Designing a nanobody against a plant cytochrome c oxidase subunit

The target is a cytochrome c oxidase subunit from seed plants, or possibly one domain of it: MADEIELKTAPADFRFPTTNQTRHCFTRYIEFHRCLQAKGEESGECERFARYYRSLCPGEWIERWNEQRENGTFPGPL

The starting binder is a nanobody: QVQLVESGGGLVQAGGSLRLACIASGRTGLLNAMAWFRQAPGKEREFVAAISLDLPKTYYGESVKGRFTISRDNAKNTVYLQMNRLKPEDTAVYFCAARVSYGKSLRDPDTYDFWGQGTQVTVSS

Folding the sequences together gives this model.
Amino acid sequence: MADEIELKTAPADFRFPTTNQTRHCFTRYIEFHRCLQAKGEESGECERFARYYRSLCPGEWIERWNEQRENGTFPGPL
Amino acid sequence: QVQLVESGGGLVQAGGSLRLACIASGRTGLLNAMAWFRQAPGKEREFVAAISLDLPKTYYGESVKGRFTISRDNAKNTVYLQMNRLKPEDTAVYFCAARVSYGKSLRDPDTYDFWGQGTQVTVSS
Repeated sequence: MADEIELKTAPADFRFPTTNQTRHCFTRYIEFHRCLQAKGEESGECERFARYYRSLCPGEWIERWNEQRENGTFPGPL
Repeated sequence: QVQLVESGGGLVQAGGSLRLACIASGRTGLLNAMAWFRQAPGKEREFVAAISLDLPKTYYGESVKGRFTISRDNAKNTVYLQMNRLKPEDTAVYFCAARVSYGKSLRDPDTYDFWGQGTQVTVSS
């Protein structure tokens, strides 16, 4: 049972559903980190976004993105 | 699966310093926080310090703020606790903890998924 999912872009081409899931996962990952930057970790207000991206994103993508953020090479708007 | 191994504990005189290390191994790429807790005999575990990996920020318990510093060597998945101006009241077993799930406050021991076996710190007067 998925929780509410917020999409920031227009629906992707239905012929490539893997691309839609990749964009959805990436968007949720970014939303979480933007929430942390705005609200702080102690507030607890970002927990829902954490559950979203963790449930949607393959662990290997999260690991790579975490490394990229640490190294300053993350390709997203963070 | 993540394993945590603490080191650096020992006996030190009051006013002295000690540096603890916690080495994380296994699948560490999903860790989002690491922390130190301590437990003296007959007492509940007490939050000492935490470092968030998602929002690079450090957090300290009130009893150690200004005296202890938590830091991380990202390349080695190692977290350190530099303990200065040690007091007999700092005597405890110190535990390293780590988490992969975002959860409750970083100060709450229930938020951590992985724990080390602990290292003894004894501060003599």

The site spans target helices carrying F32, L36, A50, E63 and E70, and a loop carrying the acidic pair E41 and E42. The nanobody meets it with its binding loops, CDR1 to CDR3, and a little framework. Residues are numbered sequentially along each chain, not by an antibody scheme.

All structures and outcomes here are computed predictions, plausible but untested by experiment. Each variant is built on the best design so far, the incumbent, and compared with it.

Is R107P likely to strengthen binding?

Prediction: No, it probably weakens it. In CDR3, R107 forms a salt bridge with target E42, and with proline the binder cannot be placed reliably. Proline removes the charge and constrains the backbone, and either could matter.

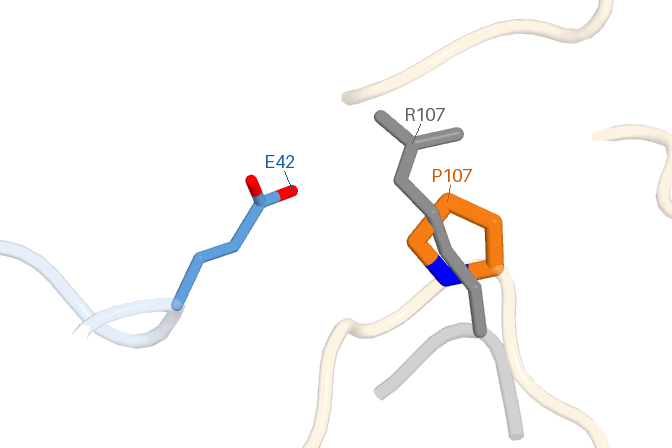
R107P beside target E42, with the old side chain gray, the new one orange and the target blue. These views use one predicted model apiece and draw its polar contacts as dashes; only those that persist from model to model count as bonds in the text.

What is V100T expected to do to binding?

Prediction: It leaves binding about the same, so valine stays. This CDR3 residue hydrogen-bonds to target R54 through its backbone, which the similarly sized threonine does too.

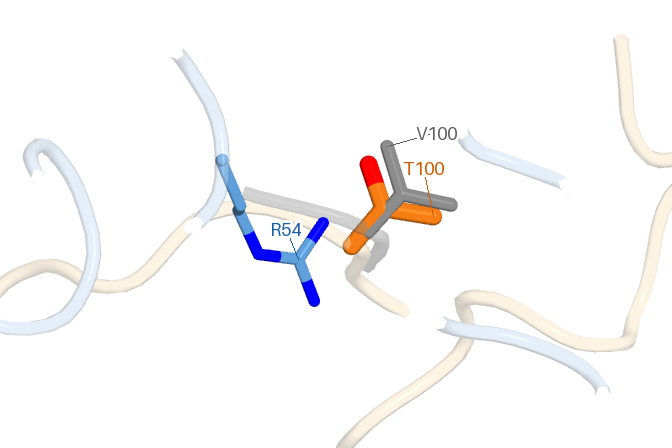
V100T beside target R54.

Is S52M predicted to leave binding intact?

Prediction: No, it impairs binding severely. In CDR2, S52 hydrogen-bonds to target E41. The variant finds no dependable pose, perhaps because methionine lacks the hydroxyl and needs more room.

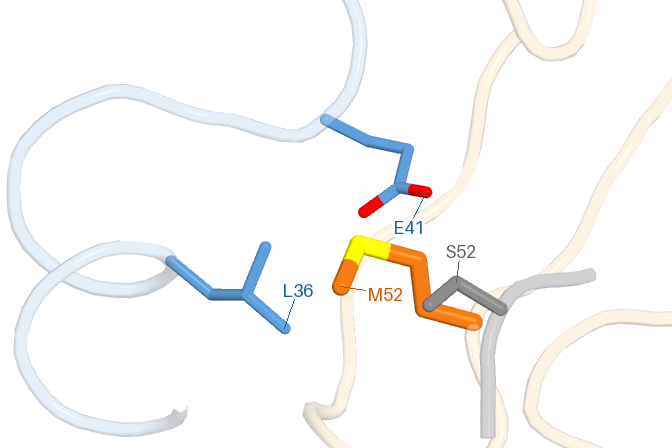
S52M with target L36 and E41.

Is G29R likely to tighten binding?

Prediction: No, it probably weakens it. This CDR1 position keeps its backbone hydrogen bond to target N66, while arginine adds contact with target E63 and a salt bridge to E67. These apparent gains do not explain the decline.

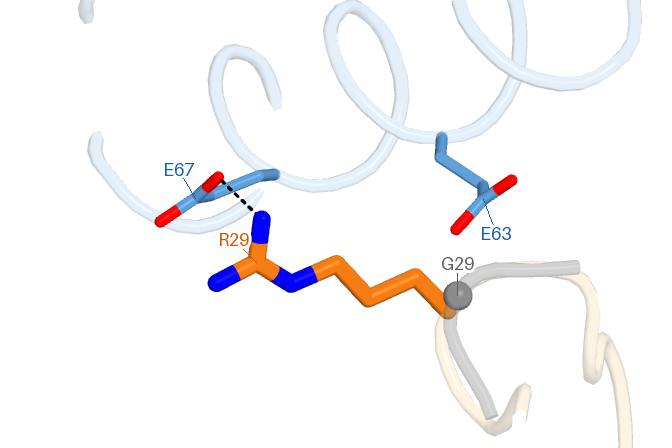
G29R with target E63 and E67.

How is R27K/L53E/Y59K expected to affect binding?

Prediction: It impairs binding greatly. In the incumbent, R27 in CDR1 pairs with target E63, while in CDR2 L53 grazes target R69 and Y59 rests against target E42. The variant has no reliable placement, and no single change can be blamed.

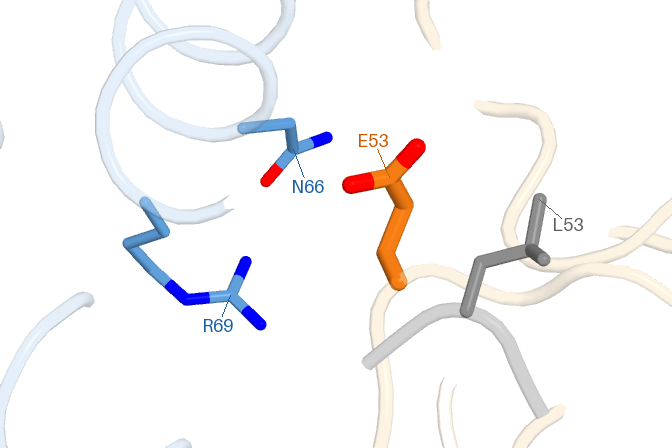
L53E with target N66 and R69.

Does S52P leave predicted binding intact?

Prediction: No, it weakens it sharply, leaving no trustworthy pose. Like methionine, proline cannot supply serine's hydrogen bond to target E41. That such different replacements both fail suggests the small hydroxyl side chain matters.

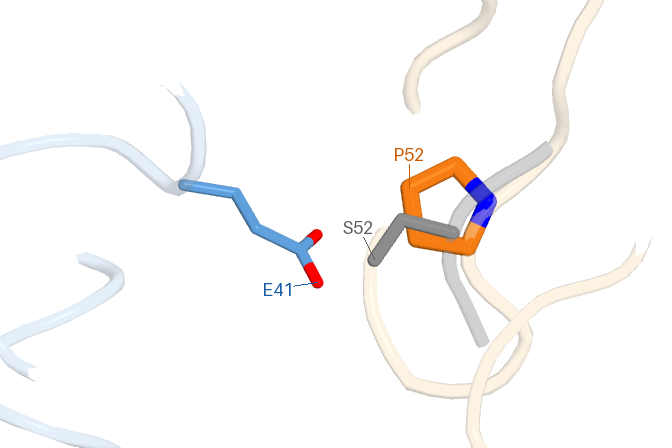
S52P laid onto the earlier design's pose, beside target E41.

Is L106N likely to strengthen binding?

Prediction: No, it is probably neutral, and leucine stays. In CDR3, L106 lies against target E41, and asparagine hydrogen-bonds to it instead, apparently an even trade.

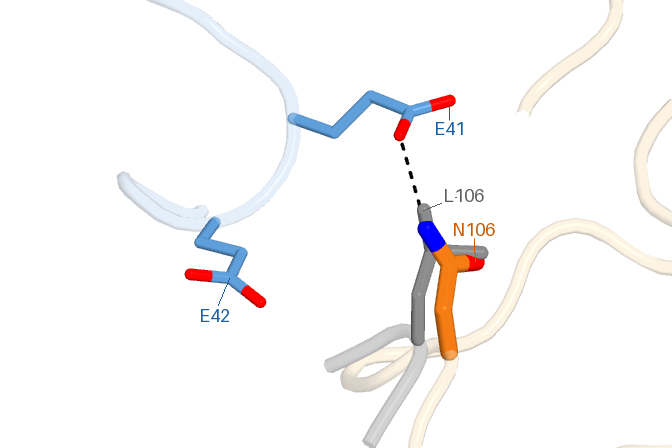
L106N with target E41 and E42.

What does D54L do to modelled binding?

Prediction: It enhances binding, and this variant becomes the incumbent. In CDR2, D54 touches target H33 and L36 and holds target R69 by a salt bridge and a backbone hydrogen bond, but sits near the like charge of E41. Leucine instead nestles against target F32, L36 and E41.

Relieving repulsion and covering a hydrophobic patch plausibly outweigh the lost bonds, which also include those from binder V100 to target R54 and from binder R107 to target E42.

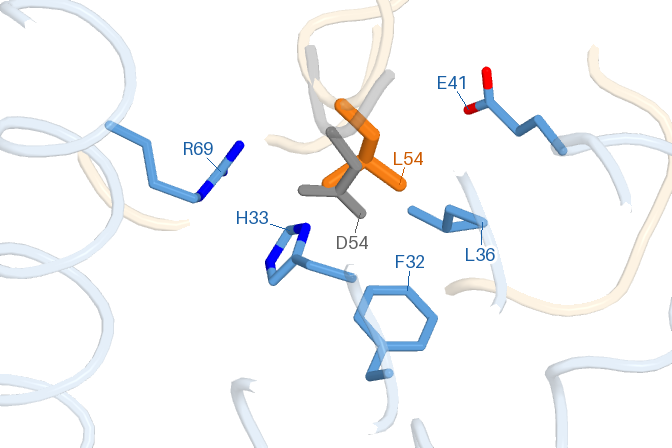
D54L with target F32, H33, L36, E41 and R69.

Is L54I/L55F/L106I expected to leave binding intact?

Prediction: No, it impairs binding severely. The incumbent's L54 and L55 cover the target around L36, and its L106 leans on target E41. The variant settles into no convincing pose. All the replacements are hydrophobic, so shape may be the problem, though their effects cannot be separated.

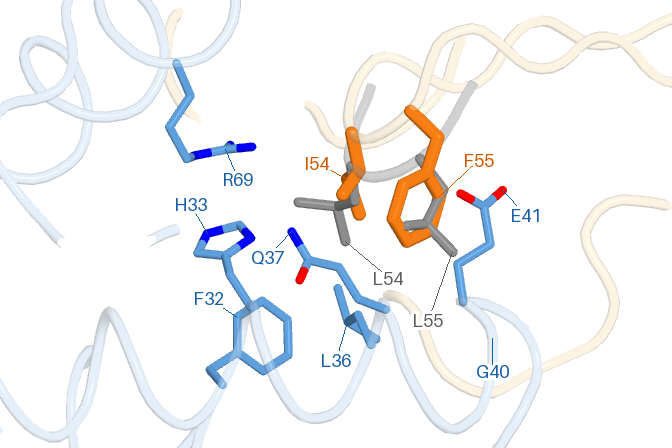
L54I/L55F with target residues including F32, L36, G40 and E41.

Is G29Y likely to improve binding?

Prediction: No, it probably weakens it. Tyrosine keeps the backbone bond to target N66 and spreads over target G59, I62 and E63. Contacts appear in the other loops, but binder R27 loses its hold on target E63, and binder L30 leaves target I62. Since arginine also fares worse here, CDR1 may prefer glycine's small size or flexibility.

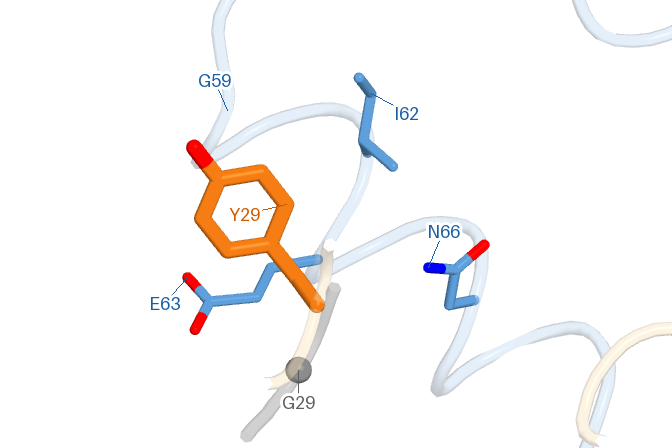
G29Y with target G59, I62, E63 and N66.

What is L30Q/S105K/R107H predicted to do to binding?

Prediction: It impairs binding greatly, and no reliable pose emerges. In CDR1, L30 lies against target G59, I62 and E63, whereas S105 and R107 in CDR3 only brush target E42. Losing leucine's nonpolar contact is a possible cause, but it is not tested alone.

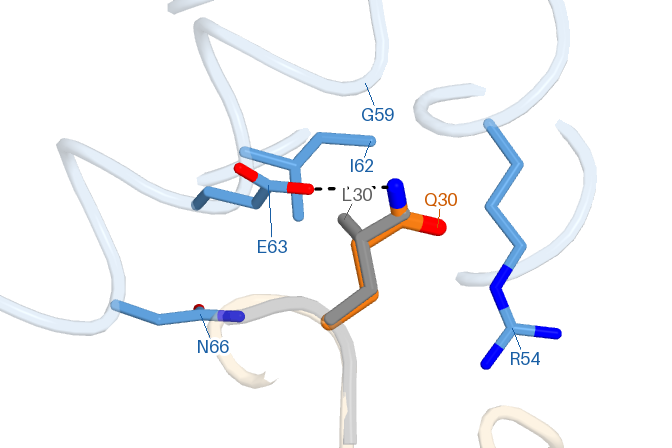
L30Q with target residues including G59, I62 and E63.

Does A33R/G103S/L106I leave modelled binding intact?

Prediction: Yes, and it improves it, giving a new incumbent. Neither A33 in CDR1 nor G103 in CDR3 has a lasting target contact beforehand. Now R33 forms a salt bridge with target E41, S103 skims that residue, and I106 reaches both E41 and E42. Binder R107 regains its bridge to target E42, while binder L54 loses touch with E41.

A positive charge suits this acidic loop, but the credit belongs to the changes together. L106I also appears in an earlier losing combination, a reminder that a group's result says little about each member.

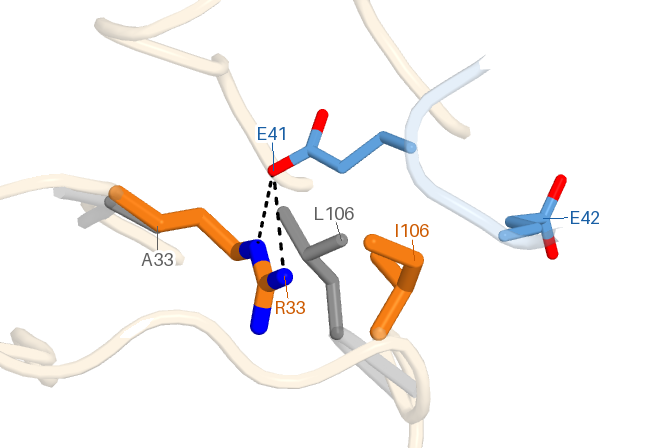
A33R/L106I with target E41 and E42.

Is Y102L likely to strengthen binding?

Prediction: No, it probably weakens it greatly. In CDR3, Y102 fits among target F32, L36, E41, C46, E47 and A50 and hydrogen-bonds to the backbone of E41. Leucine keeps only the contact with A50, suggesting that a smaller aliphatic side chain cannot fill this pocket.

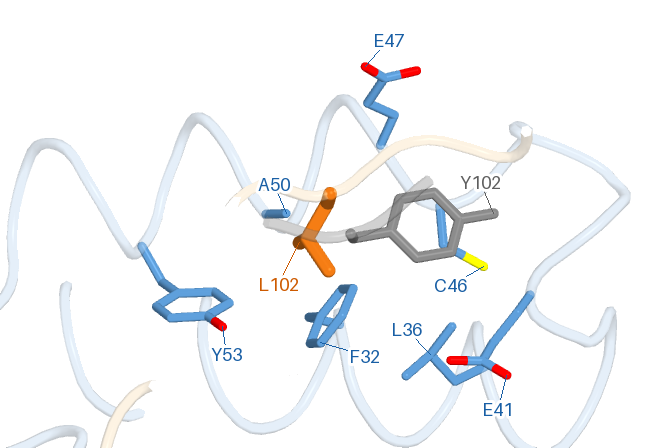
Y102L with target residues including F32, L36, E41 and A50.

How is L54Y/Y102I/R107G expected to affect binding?

Prediction: It impairs binding severely, leaving the pose unresolved. The changes enlarge the binder residue facing target F32 and L36, remove the pocket tyrosine and delete the charge paired with target E42. Given Y102L, losing the tyrosine may be enough.

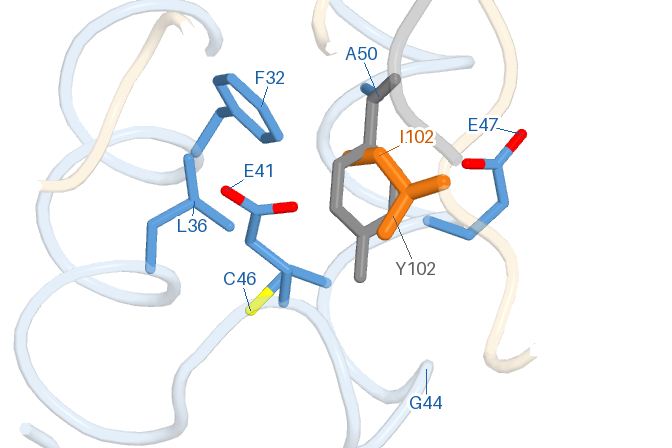
Y102I with target residues including F32, L36, C46 and A50.

Is G29N/L30S/K104R predicted to leave binding intact?

Prediction: No, it impairs binding. Binder N29 keeps the bond to target N66, touches E63 and hydrogen-bonds to E67, but binder S30 lacks leucine's contact with target I62, and binder R27 no longer lies against E63. In CDR3, R104 trades lysine's contact with target S43 for G44 and bonds to the backbone of E42. Poorer CDR1 packing may outweigh the new hydrogen bonds.

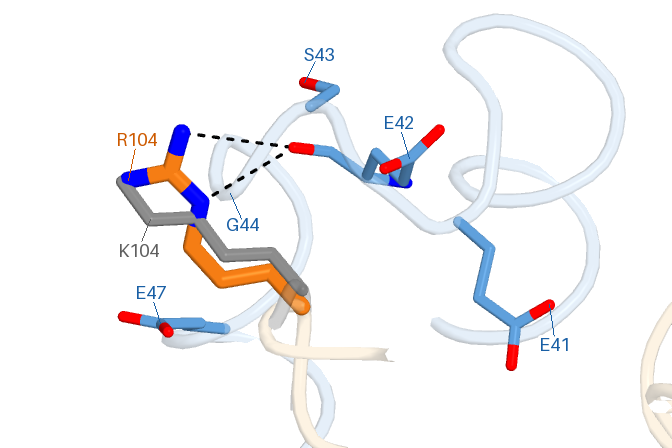
K104R with target residues including E42, S43 and G44.

Is R33L/L54R/Y59P likely to tighten binding?

Prediction: No, it probably weakens it sharply. The variant, which has no dependable pose, removes the binder's R33 salt bridge and Y59 hydrogen bond to target E41, and puts a charge where leucine meets target F32 and L36. Any of these could contribute.

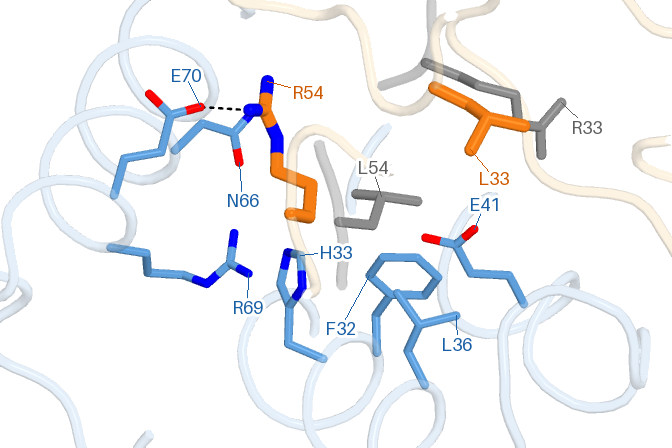
R33L/L54R with target residues including F32, L36, E41 and R69.

What does G29Y/L30G/S52N do to predicted binding?

Prediction: It impairs binding greatly, and the binder cannot be positioned with confidence. In the incumbent, G29 bonds to target N66, L30 rests on target I62 and E63, and S52 bonds to target E41. The result fits the earlier setbacks at these positions without isolating a cause.

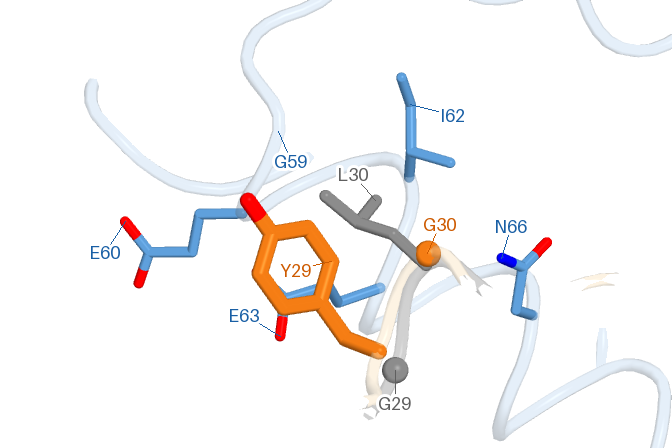
G29Y/L30G laid onto the earlier design's pose, with target residues including I62, E63 and N66.

The best design overall carries A33R/D54L/G103S/L106I. It is predicted to bind far better than the start, with moderate confidence in its modelled interface.

Its sequence is: QVQLVESGGGLVQAGGSLRLACIASGRTGLLNRMAWFRQAPGKEREFVAAISLLLPKTYYGESVKGRFTISRDNAKNTVYLQMNRLKPEDTAVYFCAARVSYSKSIRDPDTYDFWGQGTQVTVSS

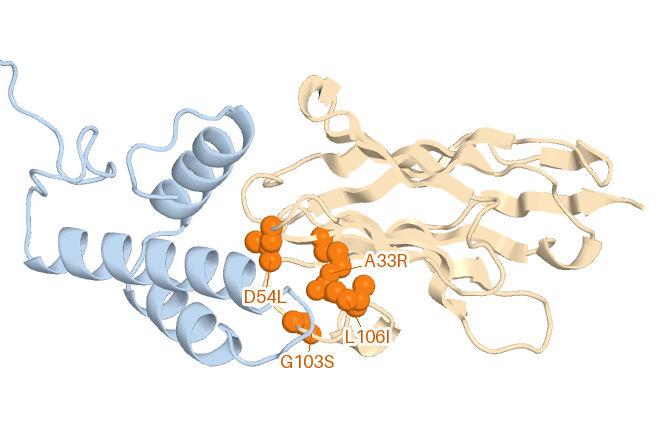
The final complex, with the target pale blue, the binder pale orange and the side chains that differ from the start as orange spheres.

The predictions favor a binder that surrounds target E41 and E42 with positive charges and hydrogen-bond donors, here R33, K104, R107, S52 and Y59, with I106 alongside. They favor tyrosine at binder position 102 to fill the pocket, and leucines at 54 and 55 over the patch around target L36. In CDR1 they favor keeping glycine at 29, leucine at 30 against target I62 and E63, and R27 paired with E63. Framework R72 and N74 hold target E70, though no variant tests them.

They argue against an acidic side chain at binder position 54, close to target E41, and against adding bulk at 29, replacing the serine at 52, shrinking the tyrosine at 102 or putting proline at 107.